Biochemist: The target is an HPr domain-containing protein from Robinsoniella, possibly just one domain of it: MKRFTCTFSSVEDILAFVDRAEKCDYNIDVKYDHVLVDGKSIMGLVSLGIEKTVEIICYSDLAVAETLVPGAIAA

The starting design is an 86-residue minibinder: MSEEEKKKEIRRARRRRIKSFLFFVGLALGDENAYEKYASDDDDEVDDEDDDNPAVILLYLITLLFEKIFKIILRLFVFVFKKYLQ

Predicted complex (target, then binder):
Amino acid sequence: MKRFTCTFSSVEDILAFVDRAEKCDYNIDVKYDHVLVDGKSIMGLVSLGIEKTVEIICYSDLAVAETLVPGAIAA
Amino acid sequence: MSEEEKKKEIRRARRRRIKSFLFFVGLALGDENAYEKYASDDDDEVDDEDDDNPAVILLYLITLLFEKIFKIILRLFVFVFKKYLQ
Repeated sequence: MKRFTCTFSSVEDILAFVDRAEKCDYNIDVKYDHVLVDGKSIMGLVSLGIEKTVEIICYSDLAVAETLVPGAIAA
Repeated sequence: MSEEEKKKEIRRARRRRIKSFLFFVGLALGDENAYEKYASDDDDEVDDEDDDNPAVILLYLITLLFEKIFKIILRLFVFVFKKYLQ
């Protein structure tokens, strides 16, 4: 399991994230505060909203933050 | 990783997807309790083999269909919005 943080600045960022997440073989969760949504769910991520620092939880030890968010700062 | 652990992961992921969908619907309908009902992490990892029944699987497939439609609509909205504002 790998964890990193990112911030979605726009709906375009969310769409790009979901497109990349859908290609991953492992499960992905996105957490903000005590809210937990499926990282492959466009409706879940939109419900979290933008301009928030969220934690990306990848259920694979081989996960790399650049796969999901190119140029992201890993936590 | 046993086959049983993989099945548990699949059921958990399916449940999370359904809950994420219901979270969105709850917010759209103005349900003040949607946050606690569908998005809270306090009931994370409840493994229940009843999540393999046909009704849950049908709900999951319906959820996937609605999310695909919603994603298409969002892409069109973003495209039109950018074109209009440029």

How does it sit?

Structural biologist: Binder helix 1 lies across the target's strands, with arginines pairing with target Asp29 and Asp38. Helix 2 and the following loop meet the target around His34 to Leu36. Helix 3 covers target Leu15, Ile42 and Met43 and forms salt bridges with Glu12, Asp19 and Glu22. Every structure and every change in binding here is predicted, not measured.

Biochemist: In helix 1, binder Ser20 hydrogen-bonds to the backbone of target Asp38. How would you characterise serine 20 to asparagine?

Structural biologist: Predicted binding is impaired. Asparagine keeps the bond and also presses against target Val37 and Gly44, which suggests the space suits something smaller.

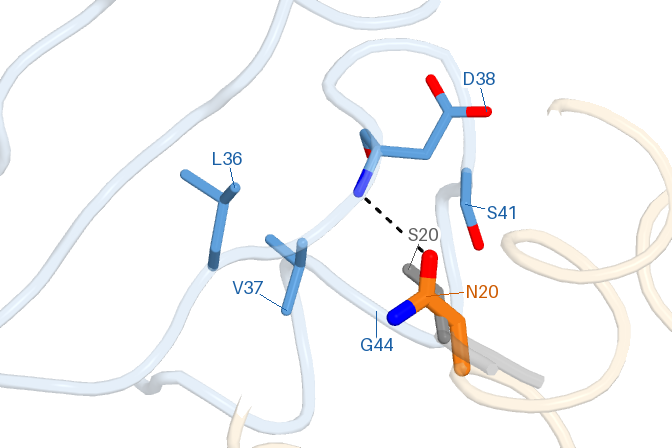
Serine 20 to asparagine near target Val37, Asp38 and Gly44, with the old side chain gray, the new one orange and target residues blue. In every panel, a dashed line is a polar contact in that particular model; the text follows the consensus of the predictions, so the two can differ.

Biochemist: Binder loop residue Asp41 pairs with target Lys31 and contacts His34 and Leu36; Asp44 grazes Leu36; Val78 in helix 3 touches Glu12. Does combining aspartate 41 to glutamate, aspartate 44 to asparagine and valine 78 to arginine damage binding?

Structural biologist: It does; modelled binding suffers. Arg78 gains a salt bridge with target Glu12, and Asn44 changes little. Glu41 keeps its bonds but stops packing against His34 and Leu36, a possible cost, though no mutation is isolated.

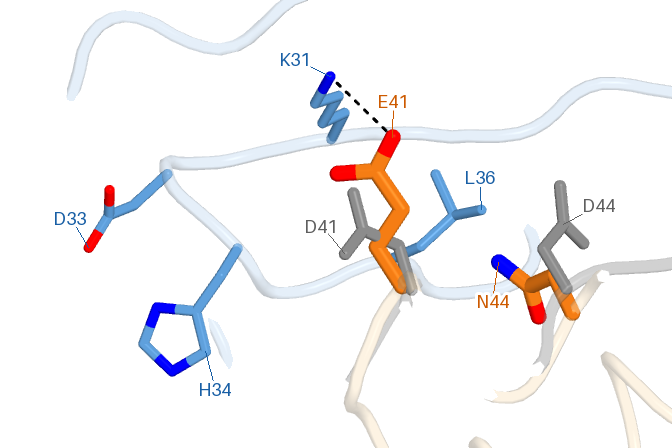
Aspartate 41 to glutamate and aspartate 44 to asparagine, near target Lys31, His34 and Leu36.

Biochemist: Back at the serine bonded to target Asp38, would serine 20 to aspartate strengthen the grip?

Structural biologist: No, it is predicted to weaken it. The bond survives, but aspartate meets target Val37 and Gly44 as asparagine does, and puts negative charge beside Asp38. Crowding could explain both mutants, with repulsion added here.

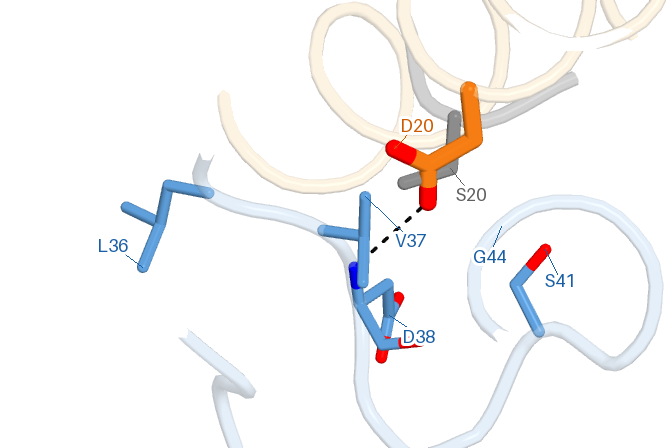
Serine 20 to aspartate, near target Val37, Asp38 and Gly44.

Biochemist: Binder Arg12 pairs with target Asp29 and rests on Tyr59; Ala13 brushes Asn27 and Asp38; Glu67 in helix 3 bonds to Ser41 and touches Ile42 and Met43. What comes of arginine 12 to isoleucine, alanine 13 to tyrosine and glutamate 67 to histidine?

Structural biologist: Predicted binding is severely impaired. The mutant has no reliable placement on the target, so I cannot describe new contacts. Removing two charged anchors while adding bulk may be too much.

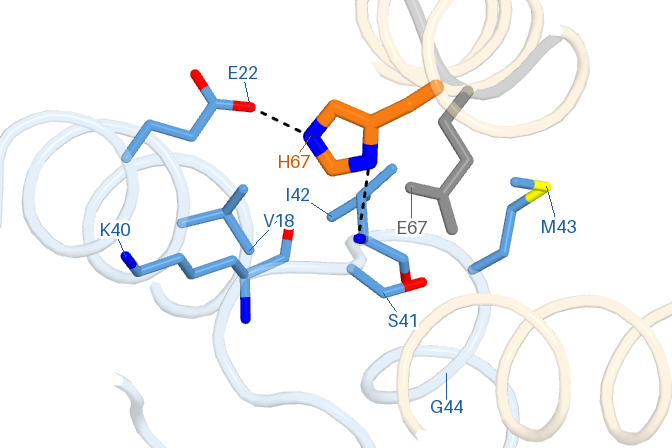
Glutamate 67 to histidine, near target Ser41, Ile42 and Met43.

Biochemist: In helix 3, binder Arg75 lies against target Leu15 and pairs with Asp19. Does arginine 75 to serine hurt?

Structural biologist: It doesn't; computed binding is stable, though without a gain we keep arginine. Serine loses the salt bridge and hardly reaches Leu15. Perhaps binder Lys71, which also pairs with Asp19, suffices.

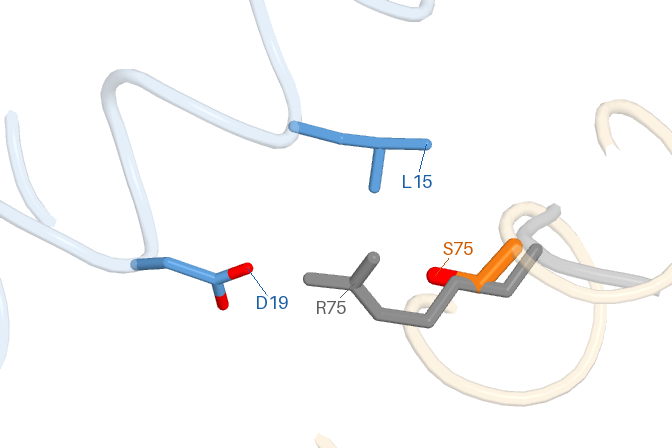
Arginine 75 to serine, near target Leu15 and Asp19.

Biochemist: That Lys71 also meets target Glu22 and Leu15. Binder Arg17 pairs with Asp38 and touches Lys40 and Ser41, while Phe24 covers Met43. Would arginine 17 to lysine, phenylalanine 24 to tyrosine and lysine 71 to histidine tighten the hold?

Structural biologist: No, the modelled hold weakens. Tyr24 still covers target Met43, but Lys17 keeps only Asp38, and His71 touches Ile42 without either salt bridge. The shorter side chains at 17 and 71 are plausible causes.

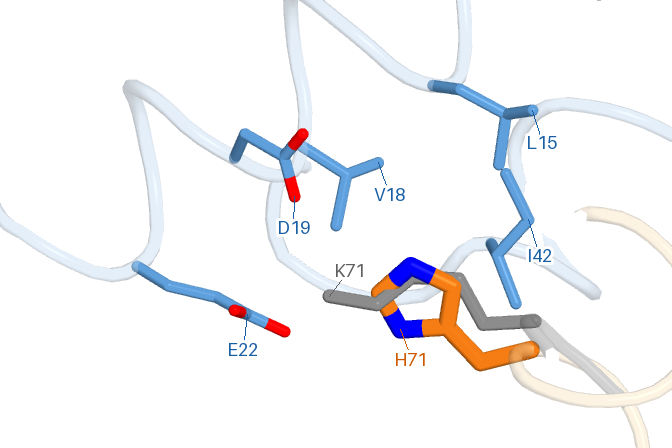
Lysine 71 to histidine, near target Asp19, Glu22 and Ile42.

Biochemist: Binder Phe77 in helix 3 makes no lasting target contact. How does phenylalanine 77 to isoleucine fare?

Structural biologist: Predicted binding is essentially unchanged, and the mutation is dropped. Isoleucine stays off the interface too, which is probably why.

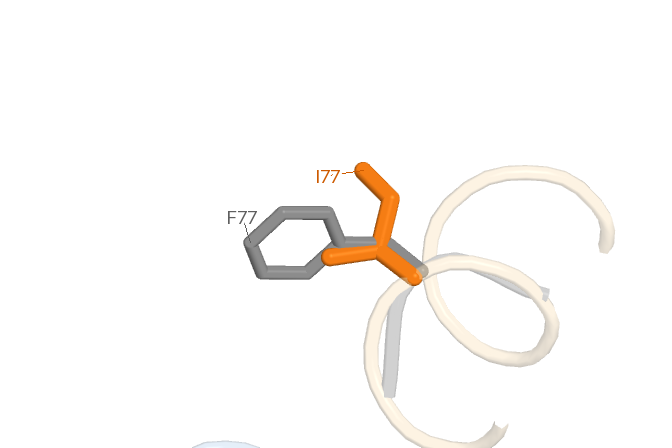
Phenylalanine 77 to isoleucine, with no target residue near enough to show.

Biochemist: In helix 1, binder Phe23 sits against target Val35, Val37 and Ser47. Does phenylalanine 23 to leucine damage binding?

Structural biologist: It doesn't; predicted binding improves, making this the best design so far. Leucine keeps only Ser47, but binder Tyr35 gains a hydrogen bond to that residue's backbone. Removing the ring may let the tyrosine settle closer.

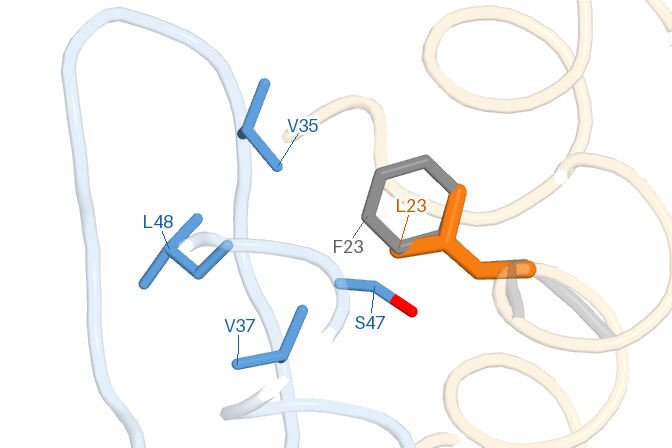
Phenylalanine 23 to leucine, near target Val35, Val37 and Ser47.

Biochemist: We build on Leu23, then. Binder Tyr35 also touches target Val35, Arg12 holds Asp29 and Tyr59, and Leu74 in helix 3 meets Val11, Leu15 and Ile42. Would arginine 12 to aspartate, tyrosine 35 to methionine and leucine 74 to phenylalanine strengthen the grip?

Structural biologist: No, the computed grip is far weaker. Asp12 loses both partners, and Met35 cannot bond to target Ser47. Phe74 adds contact with Val46, but any benefit seems outweighed by those polar losses.

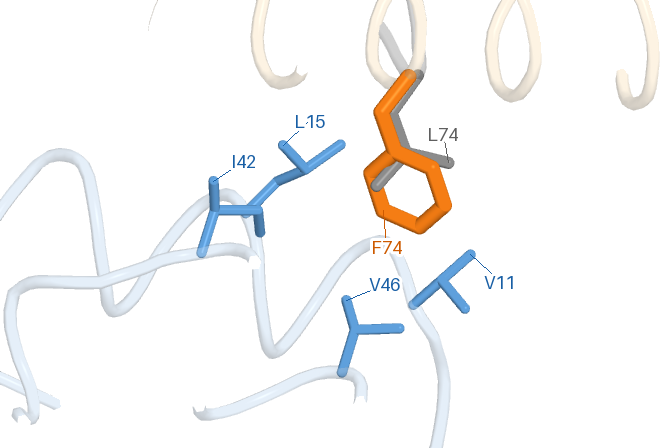
Leucine 74 to phenylalanine, near target Val11, Leu15, Ile42 and Val46.

Biochemist: In the loop, binder Ala39 shares a backbone hydrogen bond with target Leu36. What is the outcome of alanine 39 to proline?

Structural biologist: Impaired binding is predicted. Proline has no amide hydrogen and restricts the backbone, which likely explains why that bond disappears. Binder Asp41 also loses its backbone bond to target His34.

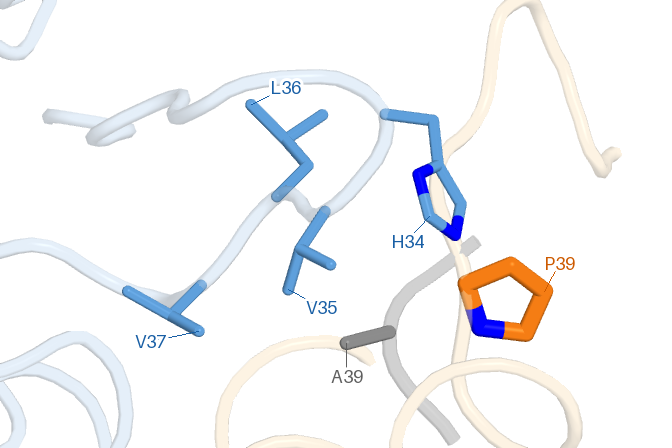
Alanine 39 to proline, near target His34, Val35 and Leu36.

Biochemist: Binder Arg17 holds target Asp38, Lys40 and Ser41; Leu74 sits on Val11, Leu15 and Ile42; Val78 touches Glu12. Do arginine 17 to asparagine, leucine 74 to tyrosine and valine 78 to tyrosine together harm binding?

Structural biologist: They do; modelled binding suffers badly. Asn17 keeps just a hydrogen bond to target Asp38, Tyr74 loses Ile42, and Tyr78 still meets Glu12. The missing salt bridge and poorer hydrophobic fit could both contribute.

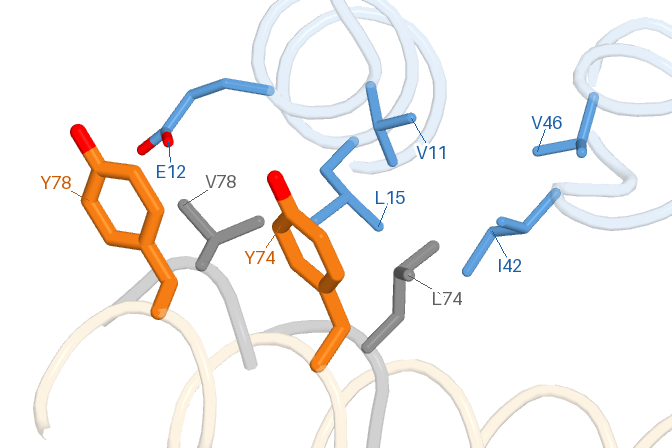
Leucine 74 to tyrosine and valine 78 to tyrosine, near target Val11, Glu12, Leu15 and Ile42.

Biochemist: Returning to the backbone link with target Leu36, would alanine 39 to glycine improve the grip?

Structural biologist: No, predicted binding stays roughly where it is, so alanine remains. Glycine keeps that link, although binder Asp41 again loses target His34. Set beside proline, this suggests the Leu36 bond matters more.

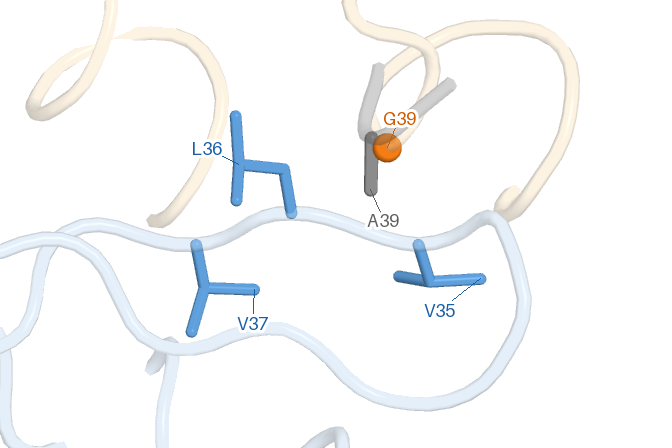
Alanine 39 to glycine, near target Val35, Leu36 and Val37.

Biochemist: In the best design so far, Glu9 of helix 1 only skims target Asn27 and Tyr59. What does glutamate 9 to lysine do?

Structural biologist: Computed binding is about the same, and we keep glutamate. Lysine merely brushes Asn27, so charge seems unimportant at this edge.

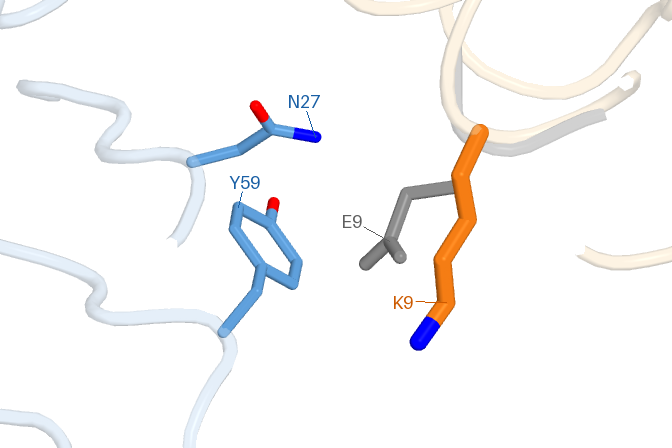
Glutamate 9 to lysine, near target Asn27 and Tyr59.

Biochemist: Take that lightly engaged Glu9, Arg12 on target Asp29 and Tyr59, and Glu67 on Ser41, Ile42 and Met43. Is binding damaged by glutamate 9 to tyrosine, arginine 12 to methionine and glutamate 67 to glutamine?

Structural biologist: Yes, predicted binding falls sharply. Tyr9 gains a bond to target Asn27's backbone, but Met12 holds nothing steadily and Gln67 keeps only Ser41. All three mutants lacking Arg12 fare badly, which implicates it, although it never changes alone.

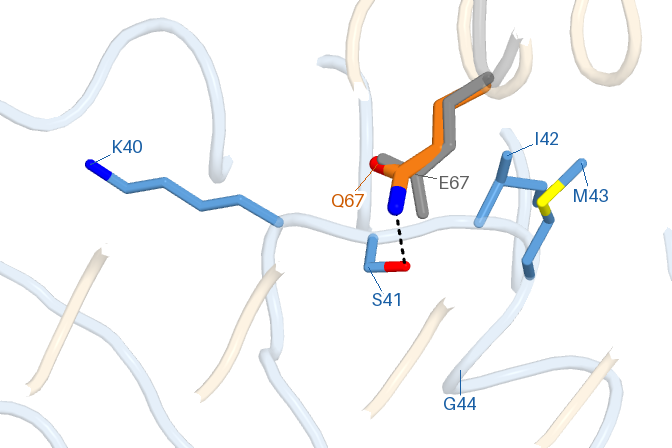
Glutamate 67 to glutamine, near target Ser41, Ile42 and Met43.

Biochemist: Binder Ala39 bonds to target Leu36, Asp41 to Lys31 and His34, and Phe70 in helix 3 covers Ile42 and Met43. Would alanine 39 to leucine, aspartate 41 to phenylalanine and phenylalanine 70 to isoleucine make a firmer grip?

Structural biologist: No, a weaker one is expected. Ile70 keeps both partners, but Leu39 trades its backbone bond for packing on target His34 and Val35, and Phe41 disengages. Hydrophobic bulk seems a poor substitute for the loop's polar bonds.

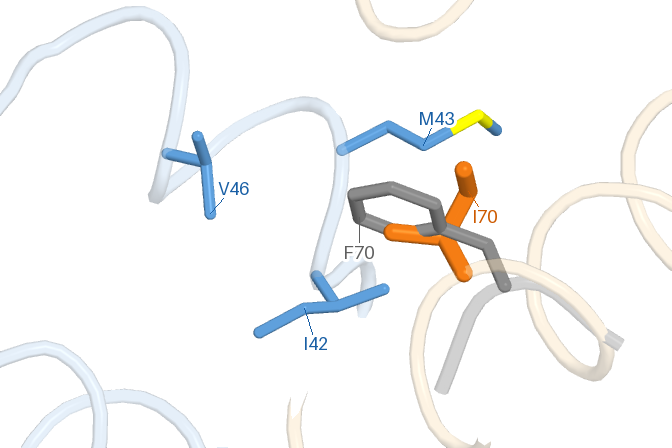
Phenylalanine 70 to isoleucine, near target Ile42 and Met43.

Biochemist: Binder Ala39 has its bond to target Leu36, Glu67 meets Ser41, Ile42 and Met43, and Leu76 in helix 3 has no steady partner. How would you characterise alanine 39 to glycine, glutamate 67 to aspartate and leucine 76 to lysine?

Structural biologist: Predicted binding improves, and all three carry forward. Gly39 keeps its bond and Lys76 stays off the target. Asp67 retains target Ser41 and adds hydrogen bonds to the backbone of Ile42 and Met43, where a helix begins and free amides welcome a carboxylate. Since glycine alone is neutral, aspartate is the likeliest contributor, though Lys76 cannot be excluded.

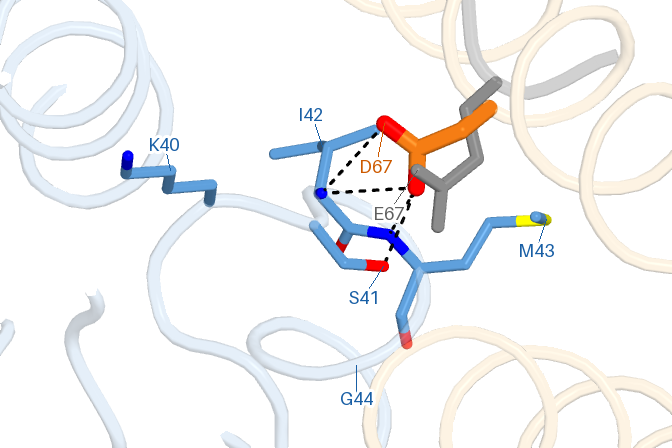
Glutamate 67 to aspartate, near target Ser41, Ile42 and Met43.

Biochemist: Binder Glu9 now grazes target Asn27. In helix 3, Thr63 grazes Met43 and Leu85 makes no steady contact. Do glutamate 9 to alanine, threonine 63 to valine and leucine 85 to isoleucine hurt?

Structural biologist: They don't; modelled binding improves, and all three are kept. The new residues touch the target as little as the old ones, so the contacts leave this gain unexplained.

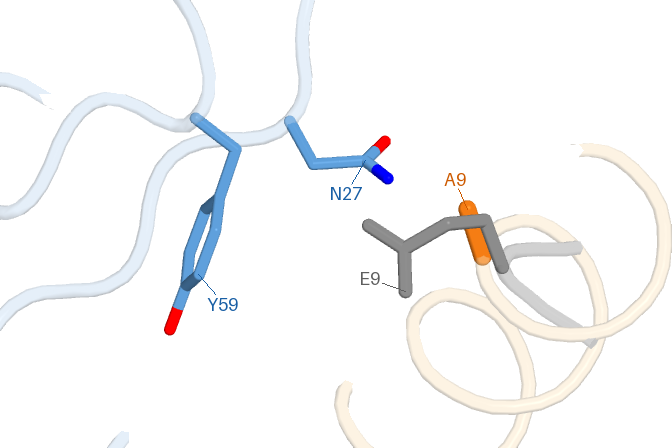
Glutamate 9 to alanine, near target Asn27 and Tyr59.

Biochemist: Which design is best overall?

Structural biologist: That last mutant, with a confidently modelled interface and far better predicted binding than the start: MSEEEKKKAIRRARRRRIKSFLLFVGLALGDENAYEKYGSDDDDEVDDEDDDNPAVILLYLIVLLFDKIFKIILRKFVFVFKKYIQ

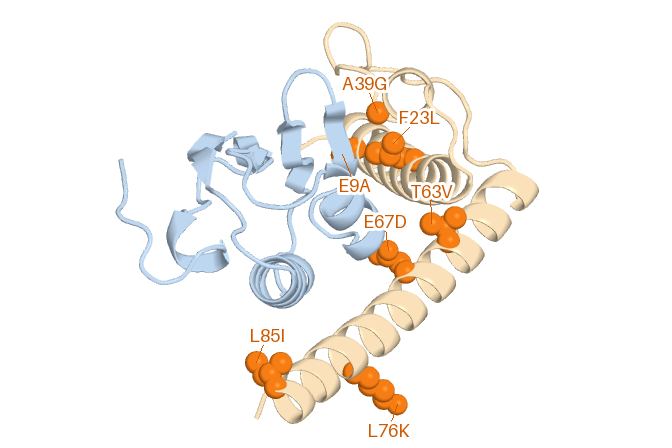
The final complex, with the target pale blue, the binder pale orange and side chains that differ from the start as orange spheres.

Biochemist: So what does this target want from a binder?

Structural biologist: The predictions favor long, positive side chains facing its acids: binder Arg12 at Asp29, Arg17 at Asp38, and Lys71 at Asp19 and Glu22. They favor aspartate at 67 to cap the target helix starting at Ile42, though all these preferences come from combined mutations. Single mutations support a small serine at 20, leucine over phenylalanine at 23, apparently helping binder Tyr35 reach target Ser47, and alanine or glycine at 39 to keep the backbone bond with target Leu36.

Binder Phe21, Phe24, Phe70 and Leu74 supply the hydrophobic cover over target Met43, Ile42 and Val11, while Asp41 pairs with target Lys31. Binder positions 9, 75 and 77 look tolerant. The predictions argue against larger or acidic residues at 20, proline or bulk in the loop, and giving up the charged anchors for extra packing.